# Designing a nanobody against a Litoribrevibacter thioesterase

This site on a Litoribrevibacter thioesterase mixes nonpolar side chains with positively charged lysines and an arginine. A binder has to cover the nonpolar surface while leaving the nearby charges either paired or exposed to water. Every structure and change in binding described here is a computational prediction, not an observation.

Target sequence: MHIYRTQVTDQDLDHNHHVNNVVYIQWMQNAAEDHGQTAGIIELSDKDNGTWFVREHNIVYKQPAMPGDEVMIETWIENIKGFQSLRKYEIKRTSDQVLLASAYTNWVYVDKDQGKPKKIPAEFKNMFNCPA

Starting nanobody: QVQLQESGGGLVQAGGSLRLSCAASGSIGDNYLMTWYRQAPGKQREWVATMFDDGGTLYASSVEGRFTLSRDNAKNTVYLQMNSLKPEDTAVYYCNLETDLDEYWGQGTQVTVSS

Predicted starting complex, target first:
């Protein structure tokens, strides 16, 4: 499990002083990039001439994030199935641990030059602590 | 055991259209890719387009916007609709099925685009 932290800013807010729903997806993308960088996945993908495309985001909004909140994104790779990786997220308010949203992303591994799907190297499962 | 059969190739004028079919027989299961490749004489095999088992698609940049994948699950058949064909699309087109453990190839179908 990887943890990414961020702070709600005024630029994130809508006219009702709630966080715009699109901002949650930006937090998800930032958390995934941070995890990939920290785990060495981005570097190894470059060496394998691979990169990652999103096929699907899904998010369920449970409670609004508010001005001044610190937000914690817990994220992990649930499984890897040959060519695809399922990433899950729990987005929480740090102060009280309230679950603000839950989500997943379906990532596909592709050749960086051609864009063709390619098999995810078996080494990546260990780097994400993903079951076989 | 999976067997793949391509059809729909032929001779067409530049700017024309063809639809290729790839019919799969046998049990395929889940978590697979169905891919079209093409190979012109004296050239390396080139990736064209891929369909995931859930119906998602990816295209090579050389064909994006002109070629479209679709499928008929009842017939276990994937289609490649090829529009705005160019002479450089001339090749033998191969259907490929790839799973975690196995890979299957069809025999290919010739597409010839005359100028």
């Amino acid at each position: 499990m990887h943890i990414y932290r961020t702070q709600v800013t005024d630029q994130d807010l809508d006219h009702n002083h709630h966080v715009n729903n699109v901002v949650y997806i930006q937090w998800m993308q930032n958390a995934a990039e941070d995890h990939g960088q920290t785990a060495g996945i981005i570097e190894l993908s470059d060496k394998d001439n691979g990169t990652w495309f999103v096929r699907e985001h899904n998010i369920v909004y449970k409670q609004p994030a508010m001005p001044g909140d610190e937000v914690m994104i817990e994220t992990w790779i649930e499984n890897i199935k040959g060519f695809q990786s399922l990433r899950k997220y729990e987005i929480k308010r740090t102060s009280d641990q309230v679950l603000l949203a839950s989500a997943y992303t379906n990532w596909v591994y592709v050749d960086k030059d051609q864009g063709k799907p390619k098999k995810i190297p078996a080494e990546f499962k260990n780097m994400f602590n993903c079951p076989a | 055991q999976v067997q793949l059969q391509e059809s729909g190739g032929g001779l067409v004028q530049a700017g024309g259209s063809l639809r290729l079919s790839c019919a799969a027989s046998g049990s395929i299961g889940d978590n697979y890719l169905m891919t079209w490749y093409r190979q012109a004489p004296g050239k390396q095999r080139e990736w064209v387009a891929t369909m995931f088992d859930d119906g998602g698609t990816l295209y090579a940049s050389s064909v994006e916007g002109r070629f479209t994948l679709s499928r008929d699950n009842a017939k276990n058949t994937v289609y490649l609709q090829m529009n705005s064909l160019k002479p450089e699309d001339t090749a033998v087109y191969y259907c490929n099925l790839e799973t975690d453990l196995d890979e299957y190839w069809g025999q290919g179908t010739q597409v010839t685009v005359s100028s």

In the starting design, binder L33, W47, T50, F52 and L58 gather around target P117, and binder L33 and E98 rest against target F83. Salt bridges join binder D54 to target R55 and binder E98 to target K119. Each trial makes its substitutions in the running best, which is initially this starting nanobody.

## Trial 1: N31→L + L33→F + T50→E

Together these substitutions are predicted to weaken binding greatly. Beforehand, binder N31 in CDR1 hydrogen-bonds to the backbone of target K81, binder L33 touches target F83 and P117, and binder T50 in CDR2 meets the same proline. The variant cannot be placed reliably, so its contacts are unknown. A lost hydrogen bond, added bulk and a charge beside the proline could each contribute.

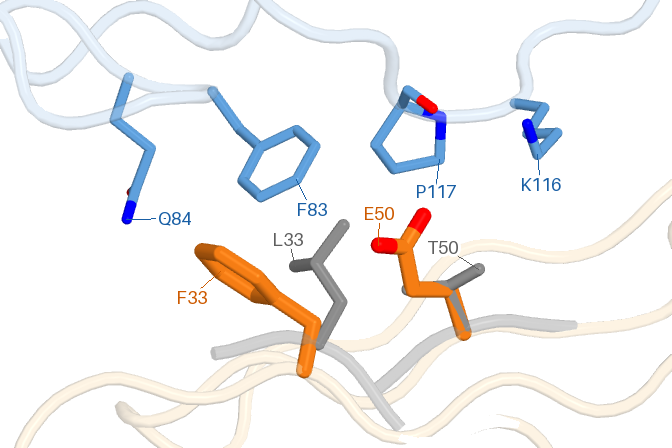
L33→F and T50→E are overlaid on the earlier pose near target F83 and P117, with old side chains gray, new ones orange and target residues blue. Only one of the repeated predictions is pictured each time, with dashes for its possible hydrogen bonds; the text counts only contacts that most of the models share.

## Trial 2: D54→N

This substitution is predicted to diminish binding. Binder D54 in CDR2 forms a salt bridge with target R55, whereas the neutral asparagine hydrogen-bonds to target Q84. Binder W47 also loses contact with target Q114, and binder F52 with target R55. Since aspartate and asparagine are similar in size, the negative charge is probably what matters.

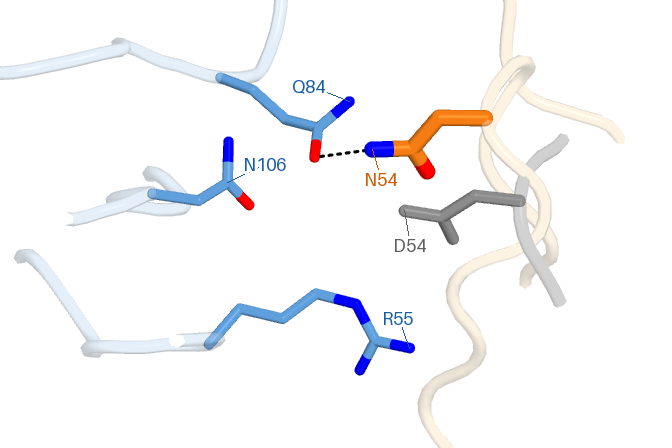
D54→N is shown with target R55, Q84 and N106.

## Trial 3: G56→D

Predicted binding is essentially unchanged, and the substitution is not kept. Binder G56 in CDR2 only grazes target R55, while aspartate lies against it and forms a salt bridge. That arginine already has a partner in binder D54, so another carboxylate may gain little beyond the cost of shedding water.

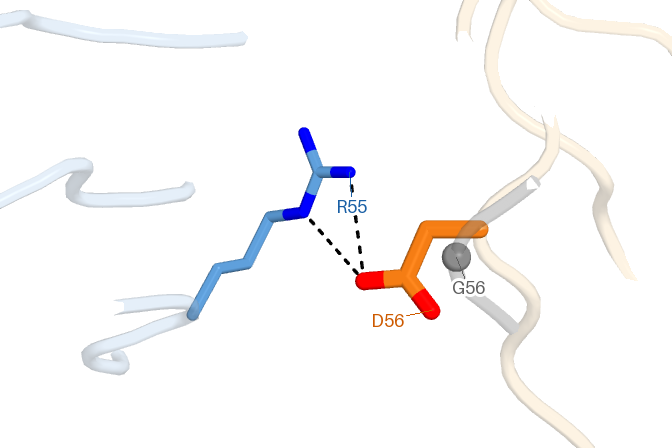
G56→D is shown beside target R55.

## Trial 4: F52→W + D54→H + E98→D

This combination is predicted to diminish binding sharply. In the running best, binder F52 in CDR2 spans target R55, Q84, V108 and P117, binder D54 pairs with target R55, and binder E98 in CDR3 reaches target F83 and K119. No dependable arrangement emerges for the variant. A larger ring, a lost negative charge and a shorter acid are all plausible causes, but the trial cannot separate them.

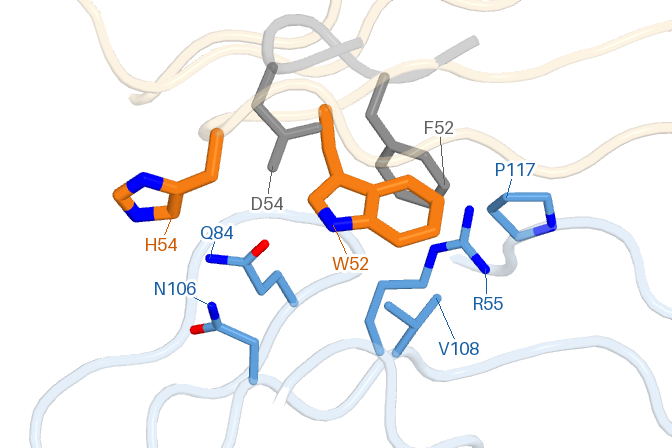
F52→W and D54→H appear among target R55, Q84, V108 and P117.

## Trial 5: T50→D

On its own, this substitution is predicted to weaken binding severely. Binder T50 sits against target P117, and the aspartate variant has no trustworthy pose. A proline ring offers a carboxylate neither a countercharge nor a hydrogen-bond donor, so burying one here is probably costly, even with target K116 nearby.

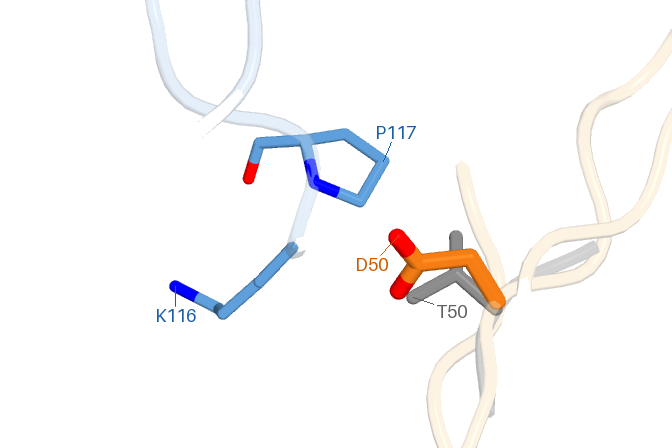
T50→D is overlaid on the earlier pose beside target K116 and P117.

## Trial 6: F52→L + L58→M + D100→E

These substitutions are predicted to boost binding, and the variant becomes the running best. In CDR2, binder L52 keeps the phenylalanine's contacts with target R55 and Q84 but gives up target V108 and P117. Binder M58 extends beyond target P117 to F53, V108 and V110, a nonpolar patch suited to its flexible chain. In CDR3, binder E100 retains the backbone hydrogen bond to target K119 and, being longer, also touches target G82 and hydrogen-bonds to its backbone.

Elsewhere, binder E98 gains a salt bridge with target K116. Binder Y37 and T99 lose hydrogen bonds to target K116 and K119 respectively, and binder W47 leaves target P117. No single substitution can be credited with the net gain.

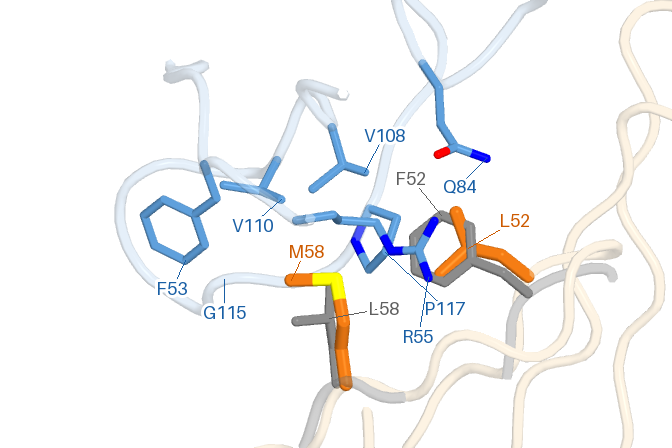
F52→L and L58→M are shown with target F53, R55, Q84, V108, V110 and P117.

## Trial 7: M58→Y

Tyrosine is predicted to strengthen binding, and it is carried forward with binder L52 and E100. Where methionine reaches target F53, V108, V110 and P117, binder Y58 keeps only the proline. However, binder L52 trades target R55 for V108 and P117, and binder E100 gains a salt bridge with target K125, while binder E98 loses its bridge to target K116. Aromatic rings often sit favorably against proline, so the gain may reflect that pairing, the adjustments around it, or both.

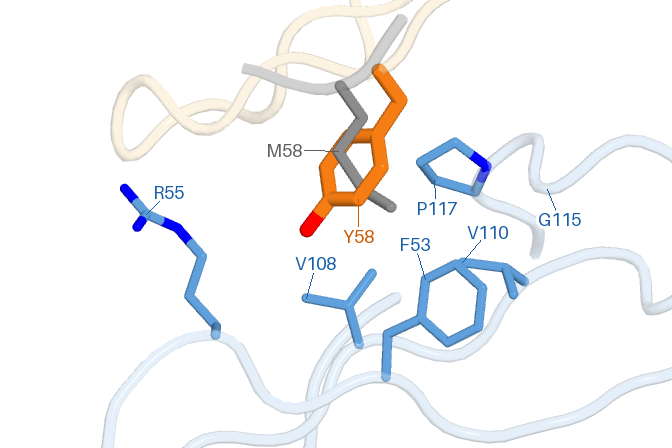
M58→Y is shown with target F53, V108, V110 and P117.

## Trial 8: L33→W

This change is predicted to weaken binding. Binder L33 touches target F83 and P117. Tryptophan leaves the proline, lies along target K81, G82 and F83, and hydrogen-bonds to target Q84. Binder L52 gains contact with target F83 and binder T99 regains its backbone hydrogen bond to target K119, but binder E100 loses target G82. The added contacts apparently do not make up for the fit of the smaller leucine.

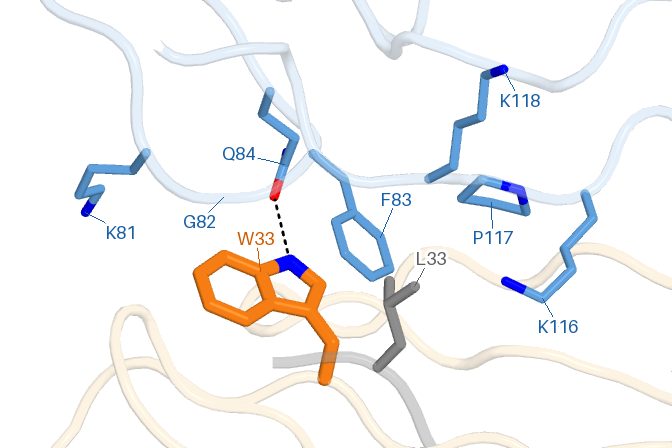
L33→W is shown with target K81, G82, F83, Q84 and P117.

## Trial 9: T50→R

Arginine here is predicted to diminish binding greatly. It replaces the compact threonine against target P117, and the resulting complex is too uncertain to interpret. Both aspartate and arginine fare badly as lone substitutions, which suggests that this position tolerates neither sign of charge. Arginine's bulk and the nearby target K116 may add to the penalty.

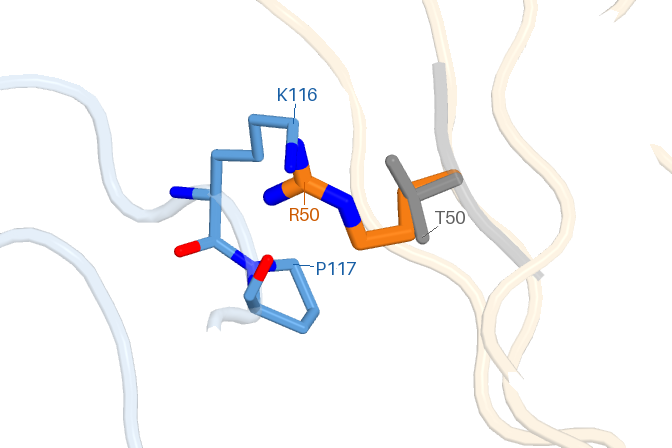
T50→R is overlaid on the earlier pose near target K116 and P117.

## Trial 10: L52→F + D53→S + Y58→M

This set of CDR2 substitutions is predicted to weaken binding. Binder F52 touches target Q84, V108 and P117 as leucine does, binder S53 loses the aspartate's marginal contact with target Q84, and binder M58 meets target V110 as well as P117. Binder N31 gains a hydrogen bond to the backbone of target K81 and binder W47 returns to target P117, while binder E100 loses its bridge to target K125. Trial 7 points to removal of the tyrosine as a possible contributor, though it is not isolated here.

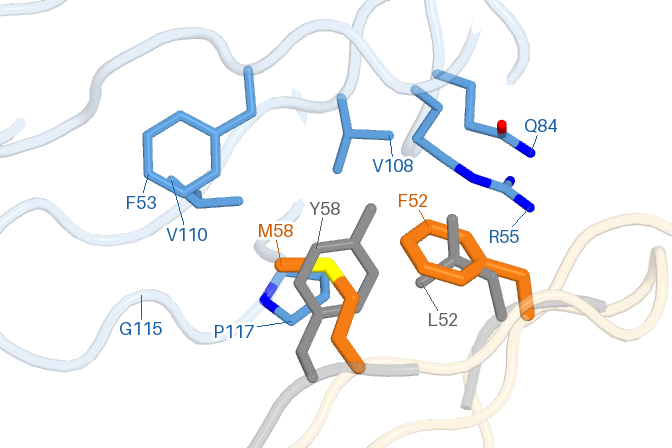
L52→F and Y58→M appear with target Q84, V108, V110 and P117.

## Trial 11: D54→L

Leucine is predicted to diminish binding. The salt bridge to target R55 gives way to hydrogen bonds from the backbone of binder L54 and G55 to that arginine. As with asparagine, neutral hydrogen bonds seem an incomplete replacement for the charge pair.

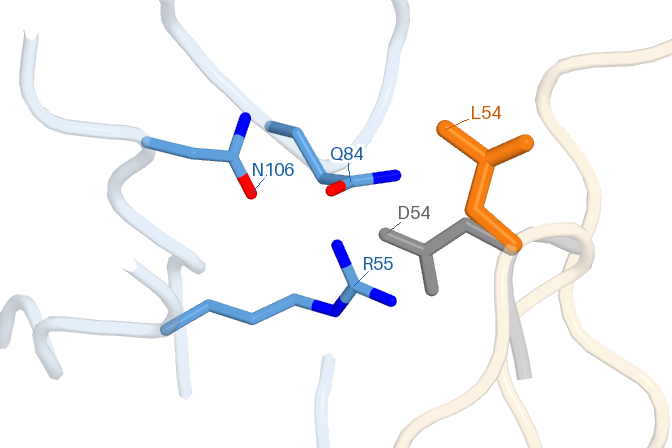
D54→L is shown with target R55, Q84 and N106.

## Trial 12: Y58→I

This substitution is predicted to weaken binding markedly. Isoleucine touches target P117 as tyrosine does, and binder E98 even gains a salt bridge with target K116, so the contacts do not explain the loss. One possibility is that a short, branched chain covers the proline less well than a flat ring.

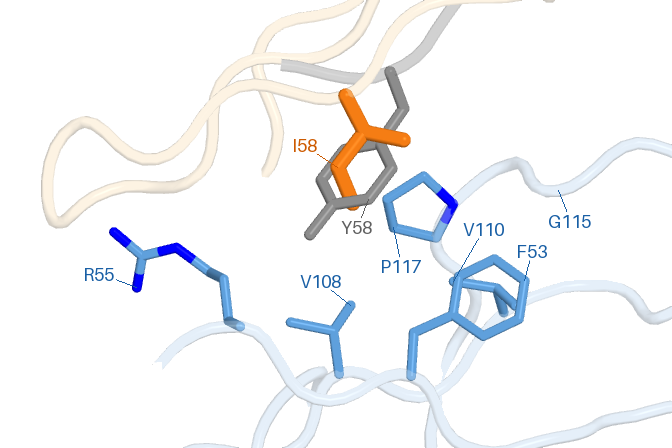
Y58→I is shown with target F53, V108, V110 and P117.

## Trial 13: Y32→I + L33→Y + Y58→I

The combination is predicted to diminish binding greatly. In CDR1, binder I32 loses the tyrosine's faint contact with target F83. Binder Y33 stays against that phenylalanine and hydrogen-bonds to target Q84 and the backbone of target K81 and F83, but leaves target P117. Binder I58 keeps the proline and binder W47 regains it, while binder E100 loses target G82 and K125. Y58→I is already very costly alone, and the new hydrogen bonds do not rescue it.

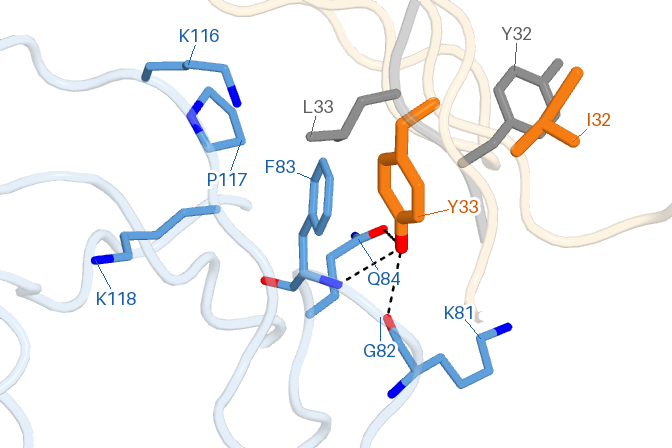
L33→Y and Y32→I are shown with target K81, F83, Q84 and P117.

## Trial 14: Y58→E

Glutamate at this position is predicted to weaken binding. It touches target F53 as well as P117, and binder E98 gains a bridge to target K116, but binder L52 slips off the proline. A carboxylate probably suits this nonpolar patch poorly. Still, the loss is smaller than with isoleucine, so hydrophobicity alone does not account for the preference here.

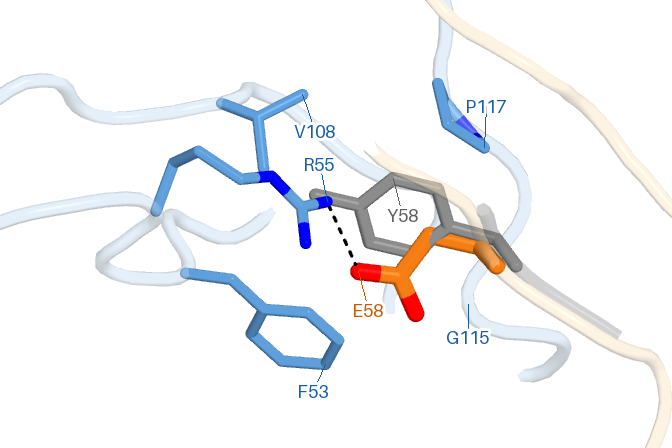
Y58→E is shown with target F53, R55 and P117.

## Trial 15: Y58→L + T99→D + E100→D

Jointly, these substitutions are predicted to weaken binding sharply. Binder L58 stays on target P117, but binder L52 loses target V108. Binder D99 gains a backbone hydrogen bond to target K119, and binder Y37 a hydrogen bond to target K116. The shorter binder D100 keeps its backbone bond to target K119 but no longer reaches target G82 or K125. Losing the ring and shortening the acid may both contribute.

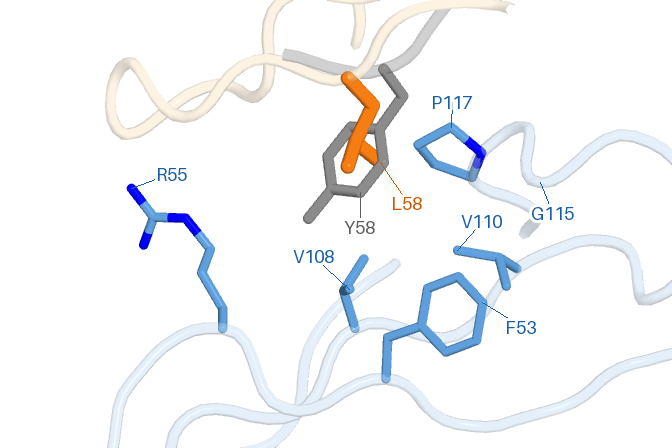
Y58→L is shown with target F53, V108, V110 and P117.

## Trial 16: T99→D

This substitution is predicted to leave binding about the same, so threonine stays. At this CDR3 position, either side chain only brushes target F83 and K119. Binder E100 loses its salt bridge with target K125 at no evident cost, which cautions against treating that bridge as essential.

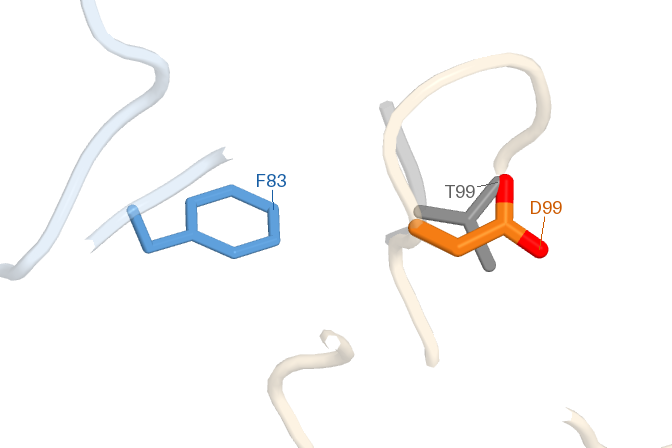
T99→D is shown beside target F83.

## Trial 17: Y32→D + D54→E + Y58→D

These substitutions are predicted to diminish binding severely. In the running best, binder Y32 skims target F83, binder D54 pairs with target R55, and binder Y58 rests on target P117. The variant's placement is unreliable, so no new contacts can be assigned. An acid replacing the ring beside the proline is a plausible cause, as in trial 14, but the other substitutions may share responsibility.

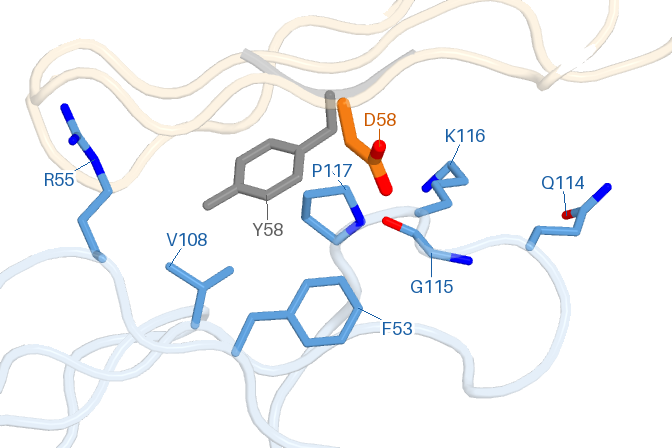
Y58→D is overlaid on the earlier pose near target F53, R55, V108 and P117.

## The final design and what this target wants

The overall best design comes from trial 7 and differs from the start by F52→L + L58→Y + D100→E. Together these substitutions are predicted to strengthen binding greatly, although confidence in the modelled interface is only moderate.

Final nanobody: QVQLQESGGGLVQAGGSLRLSCAASGSIGDNYLMTWYRQAPGKQREWVATMLDDGGTYYASSVEGRFTLSRDNAKNTVYLQMNSLKPEDTAVYYCNLETELDEYWGQGTQVTVSS

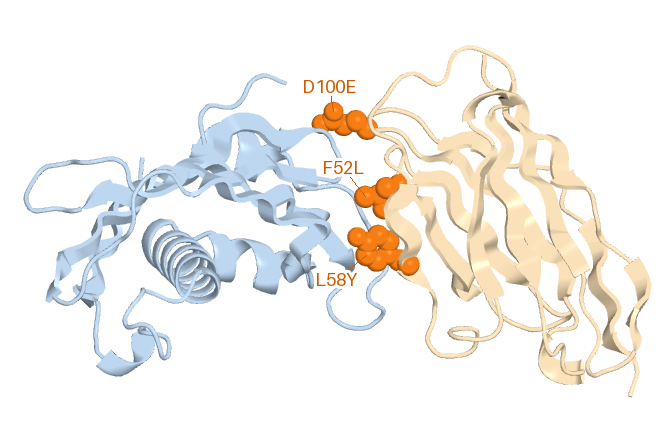
The final complex is shown with the target pale blue, the binder pale orange and the side chains that differ from the start as orange spheres.

The predictions favor uncharged side chains around target P117, supplied by binder L33, T50, L52 and Y58. Tyrosine is the best residue tried at binder position 58, outperforming methionine, isoleucine and glutamate in direct comparisons. Leucine at binder position 33 also covers target F83 and does better than tryptophan. Binder framework residues Y37 and W47 lie along the target's Q114–K116 stretch, and alternatives to them are untested.

Charge is favored at particular positions. The clearest case is binder D54 opposite target R55. Binder E100 reaches target G82, K119 and K125, although it enters in a group with binder L52 and neither has an isolated benefit. Extra acids at binder positions 56 and 99 bring no predicted gain, despite the site's positive charge.

The predictions argue against a charge at binder position 50, a neutral residue at 54, a bulky ring at 33 and loss of the ring at 58. They favor a well-fitted, uncharged cover for the target's proline, bordered by acids that reach specific partners.